A glutamate on a helix of the Fis family transcriptional regulator from Caballeronia stood out at the modelled binding site, where it formed hydrogen bonds along the backbone of a nanobody's CDR3 loop. The structures and all changes in binding described here were computed, and none was tested at the bench.

Target sequence: MPVSKNRKKRASSSCATHRHKKQLYLPMSRTDVDEISLQFRLDFECIRQGRGDRRAALNMTSIALLVEFLTEAGYGGLSIELLRSVQERLSELLDHGVTTNEWKCSGTLVDELNEVVNEYDRQLRETRLQAIVAATQRLEKLIASTPDKLTSLRRICARL

Starting nanobody: QVQLVESGGGSVQAGGSLRLSCVASGDISSIRAVGWFRQAPGKEREGVAALHIRFGITYYADSVKGRFTVSLDNAKNTVYLQMNSLKPEDTALYYCAAVEKTSGLFYIAWDYDYWGQGTQVTVSA

Structure prediction before any mutation:
């Protein structure tokens, strides 16, 4: 009968670093993805119900850009046509919201965002954490070019 | 509620080092990420570094990469910012911030829920 005697692992300071490196090569756990997904699906539900606001619009824009970055990196299946259409409509939404404080999405944008949200959920569950982190860091760097997230996202969407 | 208290600020000559501490208390079990921000006089607040607690993943602004290190001591509920090779342009009021939940693995750009009052760092030429 094999008995595990490996309770005495390397309990040095390197143990936490080793676990983080292993996590980077694997997708996130179901529990971790479920927690993240709940938050962005709640934002999308507000949008679907016609109750979208500035925060929901900014979050959906960020997600659409992350889906694009991951797709460019080889981890997605949505067409470039769809992704460009979503980003164009989000750019129009953000421009409108800045001037009017109205953040409601058109029915067409809601349908497109539904595909984007489902794709992001799939990407989070199936893609190595390292690739998710890289896409996230790319977005963070672009947003950090200004202190105003809204201004940064509008510029990013207008150029992509 | 979560309370954040920074310490470790001070004056130092260029090329020197400081370590900032951020002690978290209260209902901290729900905190998912911690970040360091800074604001120089006459400038807008900017993100400096962040740490995702569960995954240990870090982010650094380009201006501090290679010089600053963020770390966590879970036993003390304390987040550190080790600042080496300090420059006069690092002079600012430094803030610790924490977020309970996020729609992704975000570090600097997201809405942080809790903020400390800040600790001053002054770097002389």
């Amino acid at each position: 009968m094999p008995v595990s005697k490996n309770r005495k692992k390397r309990a040095s300071s390197s143990c936490a670093t080793h676990r983080h490196k292993k996590q980077l090569y694997l997708p996130m756990s179901r529990t971790d993805v479920d927690e993240i997904s709940l938050q962005f699906r709640l934002d999308f539900e507000c949008i679907r119900q016609g109750r979208g606001d500035r925060r929901a619009a900014l979050n959906m824009t960020s997600i659409a850009l992350l889906v694009e970055f991951l797709t460019e990196a080889g981890y997605g299946g949505l067409s470039i046509e769809l992704l460009r259409s979503v980003q164009e409509r989000l750019s129009e939404l953000l421009d409108h919201g800045v001037t009017t404080n109205e953040w409601k999405c058109s029915g067409t944008l809601v349908d497109e965002l539904n595909e984007v949200v489902n794709e992001y959920d799939r990407q989070l569950r199936e893609t190595r954490l390292q690739a998710i982190v890289a896409a996230t860091q790319r977005l963070e760097k672009l947003i950090a070019s200004t202190p105003d997230k809204l201004t940064s996202l509008r510029r990013i969407c207008a150029r992509l | 509620q979560v309370q954040l208290v920074e310490s470790g600020g001070g004056s130092v000559q260029a090329g020197g080092s400081l370590r900032l501490s951020c002690v978290a208390s209260g209902d901290i079990s729900s905190i998912r990420a911690v970040g360091w921000f800074r604001q120089a006089p006459g400038k807008e607040r900017e993100g400096v570094a962040a740490l995702h607690i569960r995954f240990g993943i870090t982010y650094y602004a380009d201006s501090v990469k290679g010089r600053f290190t963020v770390s966590l001591d879970n036993a003390k509920n304390t987040v550190y910012l080790q600042m080496n090779s300090l420059k006069p342009e690092d002079t600012a009021l430094y803030y610790c911030a924490a977020v309970e939940k996020t729609s992704g693995l975000f570090y600097i750009a997201w809405d942080y829920d809790y903020w400390g009052q800040g600790t001053q760092v002054t770097v002389s030429a």

Residues were numbered sequentially along each chain, not by an antibody scheme. That glutamate, target Glu140, held binder residues 107 to 109. In CDR2, Phe55 and Ile57 covered a hydrophobic patch of target Met28, Leu129 and Val133, while binder Arg32 and Arg54 formed salt bridges with target Glu35 and Asp32, respectively.

The first mutant, Phe106Leu + Ile108Leu, replaced a CDR3 ring lying against target Leu66 and Thr136 and a residue whose backbone bonded to Glu140. Predicted affinity was essentially unchanged, and the starting design stayed. Leu106 only grazed the target, whereas Leu108 kept the backbone bond and added packing against Glu140, so a loss and a gain may have cancelled.

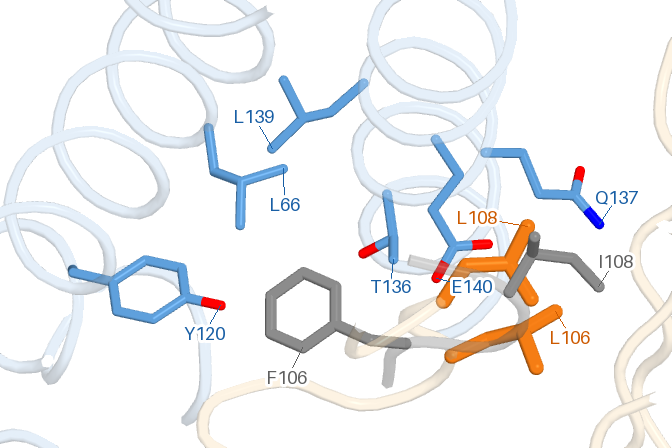
Phe106Leu + Ile108Leu near target Leu66, Thr136 and Glu140, with old side chains gray, new ones orange and target residues blue. In every panel, a dashed line is a polar contact in that particular model; the text goes by what most predictions agree on, which may be fewer bonds.

Arg32Leu + Tyr107Arg altered the CDR1 partner of target Glu35 and a tyrosine resting on Glu140. The mutant ranked lower and was dropped. It could not be placed reliably, so the cause was uncertain, although leucine could not have preserved the salt bridge.

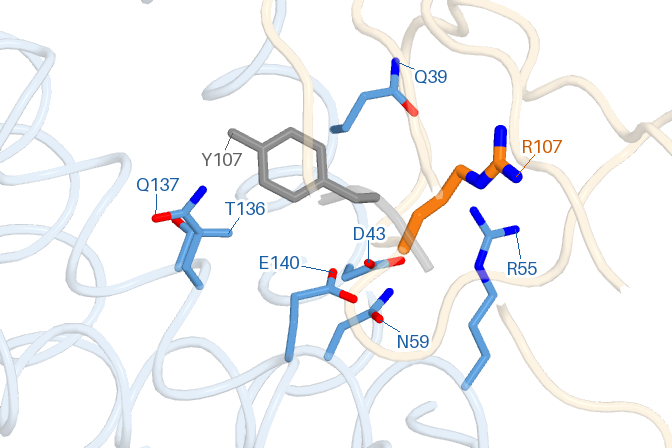
Tyr107Arg laid onto the earlier pose, with target residues including Thr136, Gln137 and Glu140.

Ser103Pro + Tyr107Ser changed the same tyrosine and a CDR3 serine that skimmed target Gln39, Phe40, Asn59 and their neighbours. This mutant was predicted to bind more tightly and became the best design so far. Pro103 settled against those residues and gained a backbone hydrogen bond to target Tyr120, while Ser107 bonded to Glu140 through both backbone and hydroxyl. Either a stiffer loop or the added polar contact could have helped.

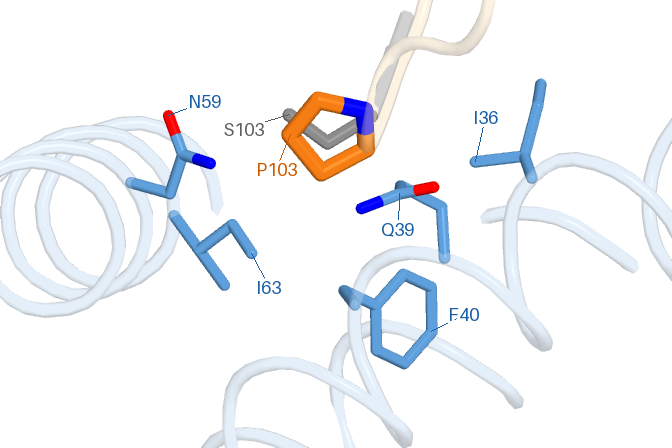
Ser103Pro beside target Gln39, Phe40 and Asn59.

In Tyr59Phe + Lys101Asp, the old CDR2 tyrosine had brushed target Glu140 and Ala144, and the CDR3 lysine had leaned on Gln39. Predicted affinity decreased, and neither edit was kept. The binder shifted, bringing Phe59 against target Thr136 and Gln137, but Asp101 made little contact and Pro103 left Phe40. Looser CDR3 packing may have outweighed the gain.

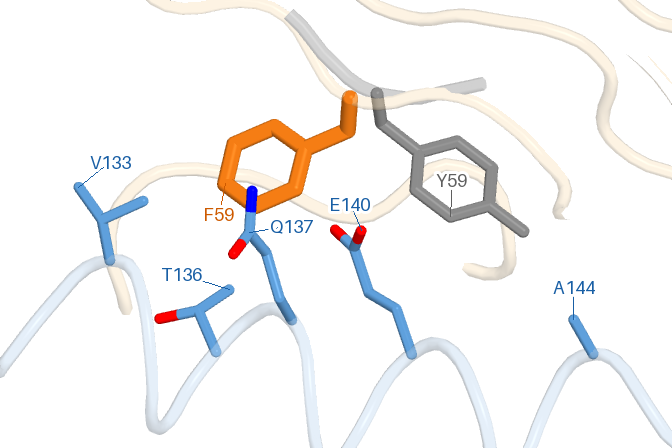
Tyr59Phe near target Thr136, Gln137 and Glu140.

Tyr59Val + Leu105Ser replaced that tyrosine again, along with a CDR3 leucine nestled against target Met28, Ile132 and Val133. The mutant was far inferior by the score and was discarded. No dependable pose emerged, but a small polar serine was plausibly a poor match for that greasy surface.

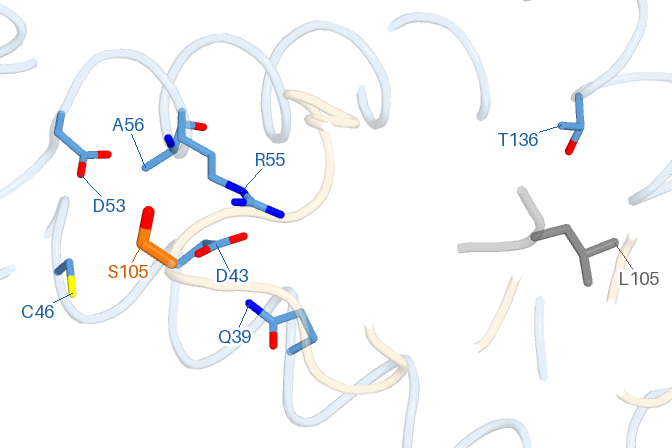
Leu105Ser laid onto the earlier pose, with target residues including Gln39, Arg55 and Thr136.

Gly56Phe + Ser107Asn enlarged a CDR2 glycine at the edge of target His20 and the serine bonded to Glu140. It ranked about level, leaving the best design so far in place. Phe56 found no steady partner, and Asn107 kept only the backbone bond. A new salt bridge from binder Lys101 to target Glu35 may have compensated.

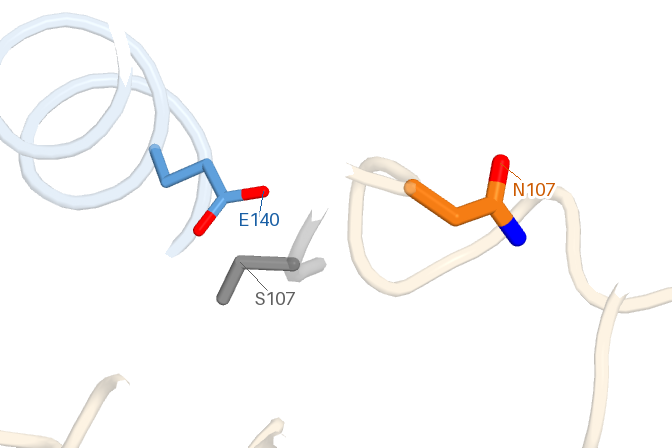
Ser107Asn beside target Glu140, with the old binder laid onto the new pose.

Gly104Phe + Trp110Glu changed two lightly engaged CDR3 residues, the glycine near target Ile36 and Tyr120 and the tryptophan near Asn59, Ser62 and Lys149. Predicted affinity increased, and both edits were carried forward. In a shifted pose, Phe104 lay against target Asn59, Ser62 and Ile63, and Glu110 formed a salt bridge with the target's Arg54. Added packing and charge pairing were both plausible contributors, even though Pro103 lost its hold on Phe40 and Asn59.

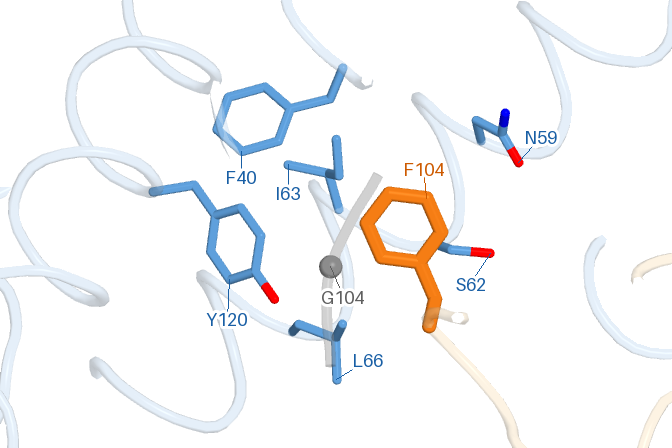
Gly104Phe among target Asn59, Ser62 and Ile63, with the old binder laid onto the new pose.

Phe104Leu + Phe106Arg exchanged that new ring and a phenylalanine whose backbone now bonded to target Glu140. The mutant was predicted to bind more weakly and was set aside. The pose moved, taking Leu104 to target Ile132 and Thr136, while Arg106 sat near target Lys149, where the positive charges probably repelled.

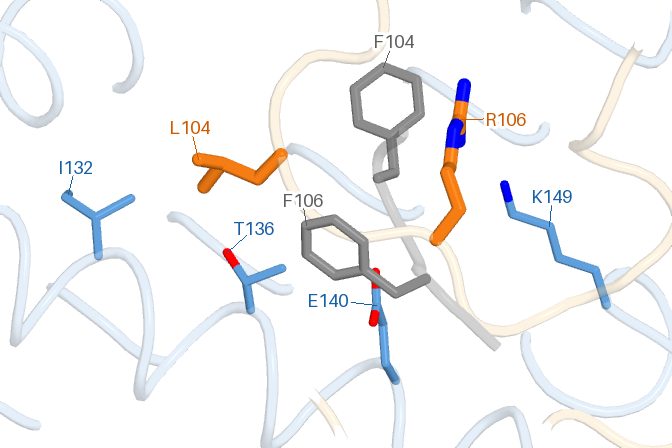
Phe104Leu + Phe106Arg with target Ile132, Thr136, Glu140 and Lys149, the old binder laid onto the new pose.

Ile28Thr + Phe104Leu paired the same edit at 104 with one at a CDR1 residue lacking steady target contact. It ranked higher and became the best design so far. Leu104 stayed against target Asn59 and Ile63, Ser107 regained its backbone bond to Glu140, and Thr28 remained unengaged. This suggested that an aliphatic group suited the site and that Arg106 had been the previous mutant's liability.

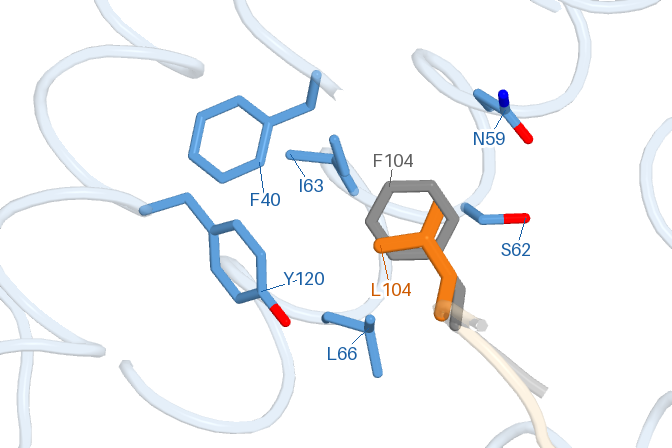
Phe104Leu near target Asn59, Ser62 and Ile63.

Leu104Ile + Asp111His reshaped the leucine on target Asn59 and Ile63 and replaced a CDR3 aspartate that just reached Lys149. The mutant was superior by the score, and both edits were retained. Ile104 kept the same partners, His111 lightly touched target Arg55, Leu58 and Asn59, and binder Ile108 gained packing on Ile143. These small changes did not reveal which edit mattered.

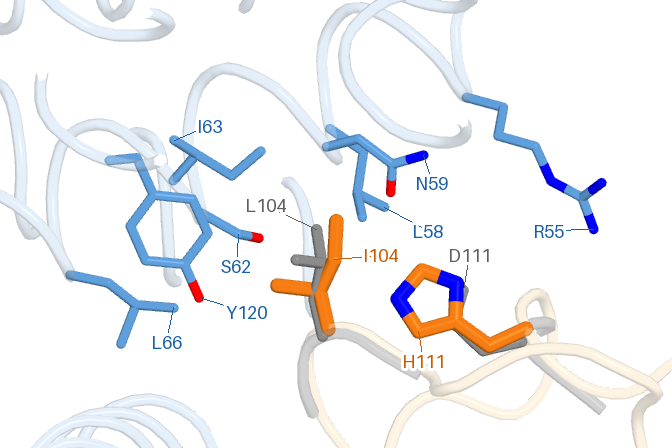
Leu104Ile + Asp111His near target Arg55, Leu58, Asn59 and Ile63.

Thr102Leu + Phe106Leu altered a CDR3 threonine resting on target Ile36 and the phenylalanine with a backbone bond to Glu140. Predicted affinity decreased sharply, and the mutant was dropped. Both interactions survived, and His111 even gained a hydrogen bond to target Asn59, so the contacts did not explain the loss.

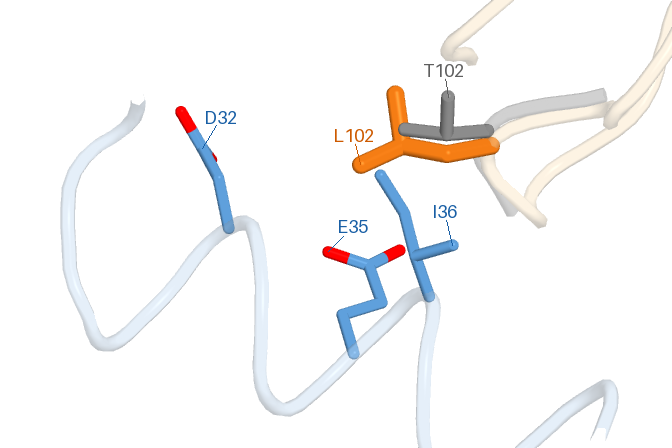
Thr102Leu beside target Asp32, Glu35 and Ile36.

Thr58Gly + Ile104Arg replaced a CDR2 threonine grazing target Gln137 and the isoleucine on Asn59 and Ile63. It ranked far lower and was not kept. Arg104 retained those partners and hydrogen-bonded to Asn59, but approached target Arg55. The binder shifted, and Leu105 and Ile108 lost packing, possibly in response to charge repulsion.

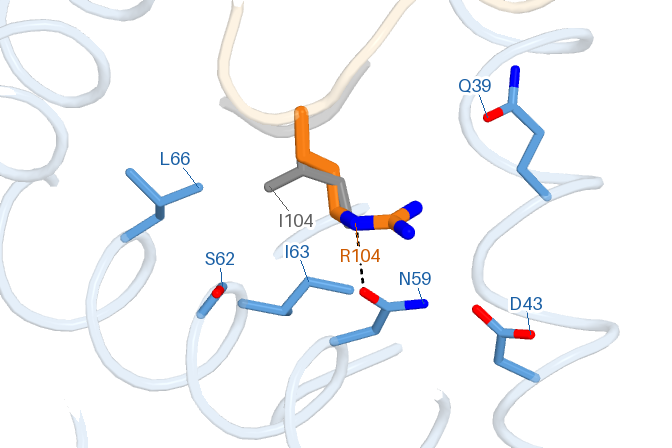
Ile104Arg among target Asn59, Ser62 and Ile63.

Gly56Leu + Ser107Asp changed the glycine near target His20 and the serine hydrogen-bonded to Glu140. This mutant was predicted to bind much more weakly and was discarded. Leu56 reached His20, and Asp107 formed a salt bridge with target Lys149, but its carboxylate also lay beside that of Glu140. Trading a hydrogen bond donor for a like charge probably outweighed the gains.

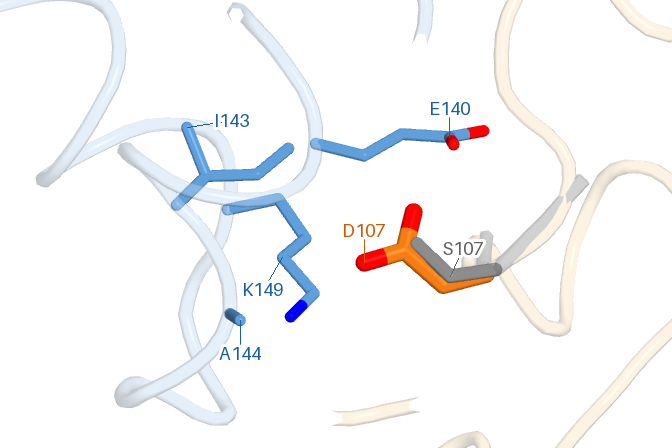
Ser107Asp near target Glu140, Ile143 and Lys149.

In Ile104Lys + Asp113Asn, the isoleucine had covered target Asn59 and Ile63, and the CDR3 aspartate had scarcely met Arg55. The pair proved far inferior by the score and was left behind. Its pose was too uncertain to interpret, though the result echoed the earlier positive charge at 104.

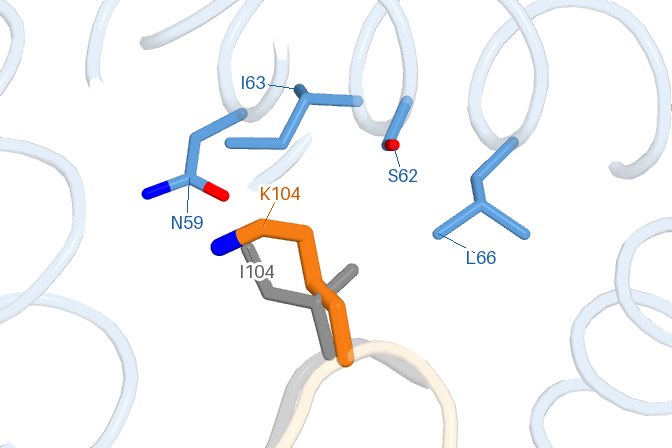
Ile104Lys with target Asn59, Ser62, Ile63 and Leu66.

Thr102Leu + Ser107Pro replaced the threonine on target Ile36 and the serine on Glu140. It ranked lower, so the best design so far stood. The pose shifted, Leu102 only brushed the target, and Pro107 had no steady contact. Proline, lacking both an amide hydrogen and a hydroxyl, presumably could not sustain the bonds to Glu140.

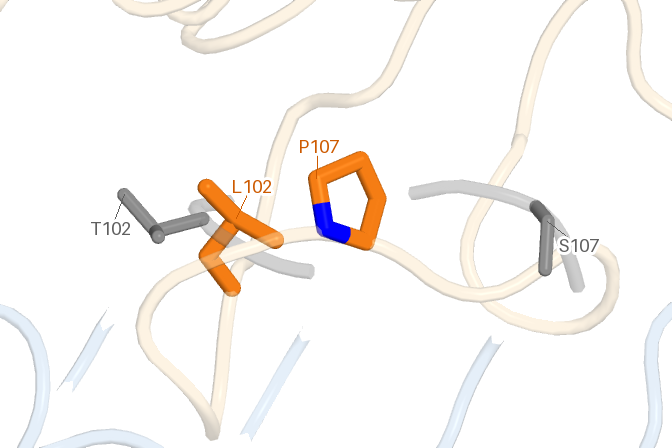
Thr102Leu + Ser107Pro, with the old binder laid onto the new pose and no target residue close enough to draw.

Arg54Lys + Phe106Asn changed the binder's salt-bridge partner for target Asp32 and the phenylalanine whose backbone held Glu140. Predicted affinity decreased greatly, and neither edit was adopted. Lys54 preserved the bridge, but Asn106 lost the backbone bond, and Ile104 and Leu105 lost packing as the pose moved. Disturbance of CDR3 seemed the likelier cause.

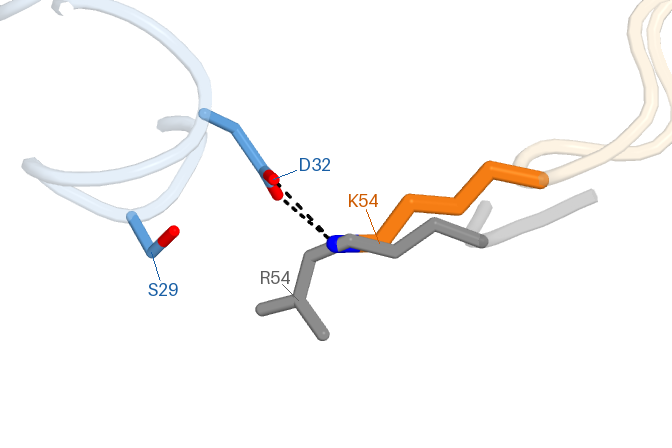
Binder Arg54Lys beside target Ser29 and Asp32.

The best design overall carried Ile28Thr + Ser103Pro + Gly104Ile + Tyr107Ser + Trp110Glu + Asp111His. It ranked far higher than the start, with a confidently predicted interface.

Final sequence: QVQLVESGGGSVQAGGSLRLSCVASGDTSSIRAVGWFRQAPGKEREGVAALHIRFGITYYADSVKGRFTVSLDNAKNTVYLQMNSLKPEDTALYYCAAVEKTPILFSIAEHYDYWGQGTQVTVSA

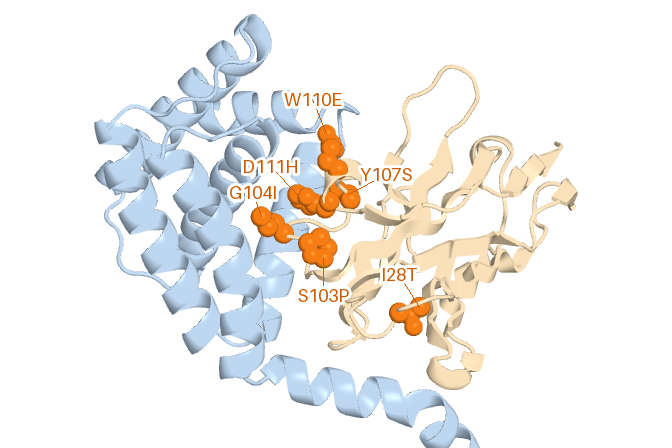
The whole final complex, with the target pale blue, the binder pale orange and side chains that differ from the start as orange spheres.

For this target, the predictions favored a CDR3 that presented the backbone of residues 106 and 107 to Glu140, with a small neutral donor, serine, at 107. Around that anchor they favored aliphatic side chains: Ile104 on target Asn59 and Ile63, Leu105 on Thr136 and Leu139, and Ile108 on Ile143. Binder Phe55 and Ile57, never varied, covered the hydrophobic patch around target Leu129, while binder Arg32, Arg54 and Glu110 paired with target Glu35, Asp32 and Arg54, respectively.

The predictions disfavored mutants with a positive charge at 104, serine at 105, a polar or charged residue at 106, aspartate or proline at 107, or leucine at 102. Because edits always came in pairs, each preference remained an inference. Across these mutants, extra contacts did not make up for a newly introduced side chain that faced a like charge on the target.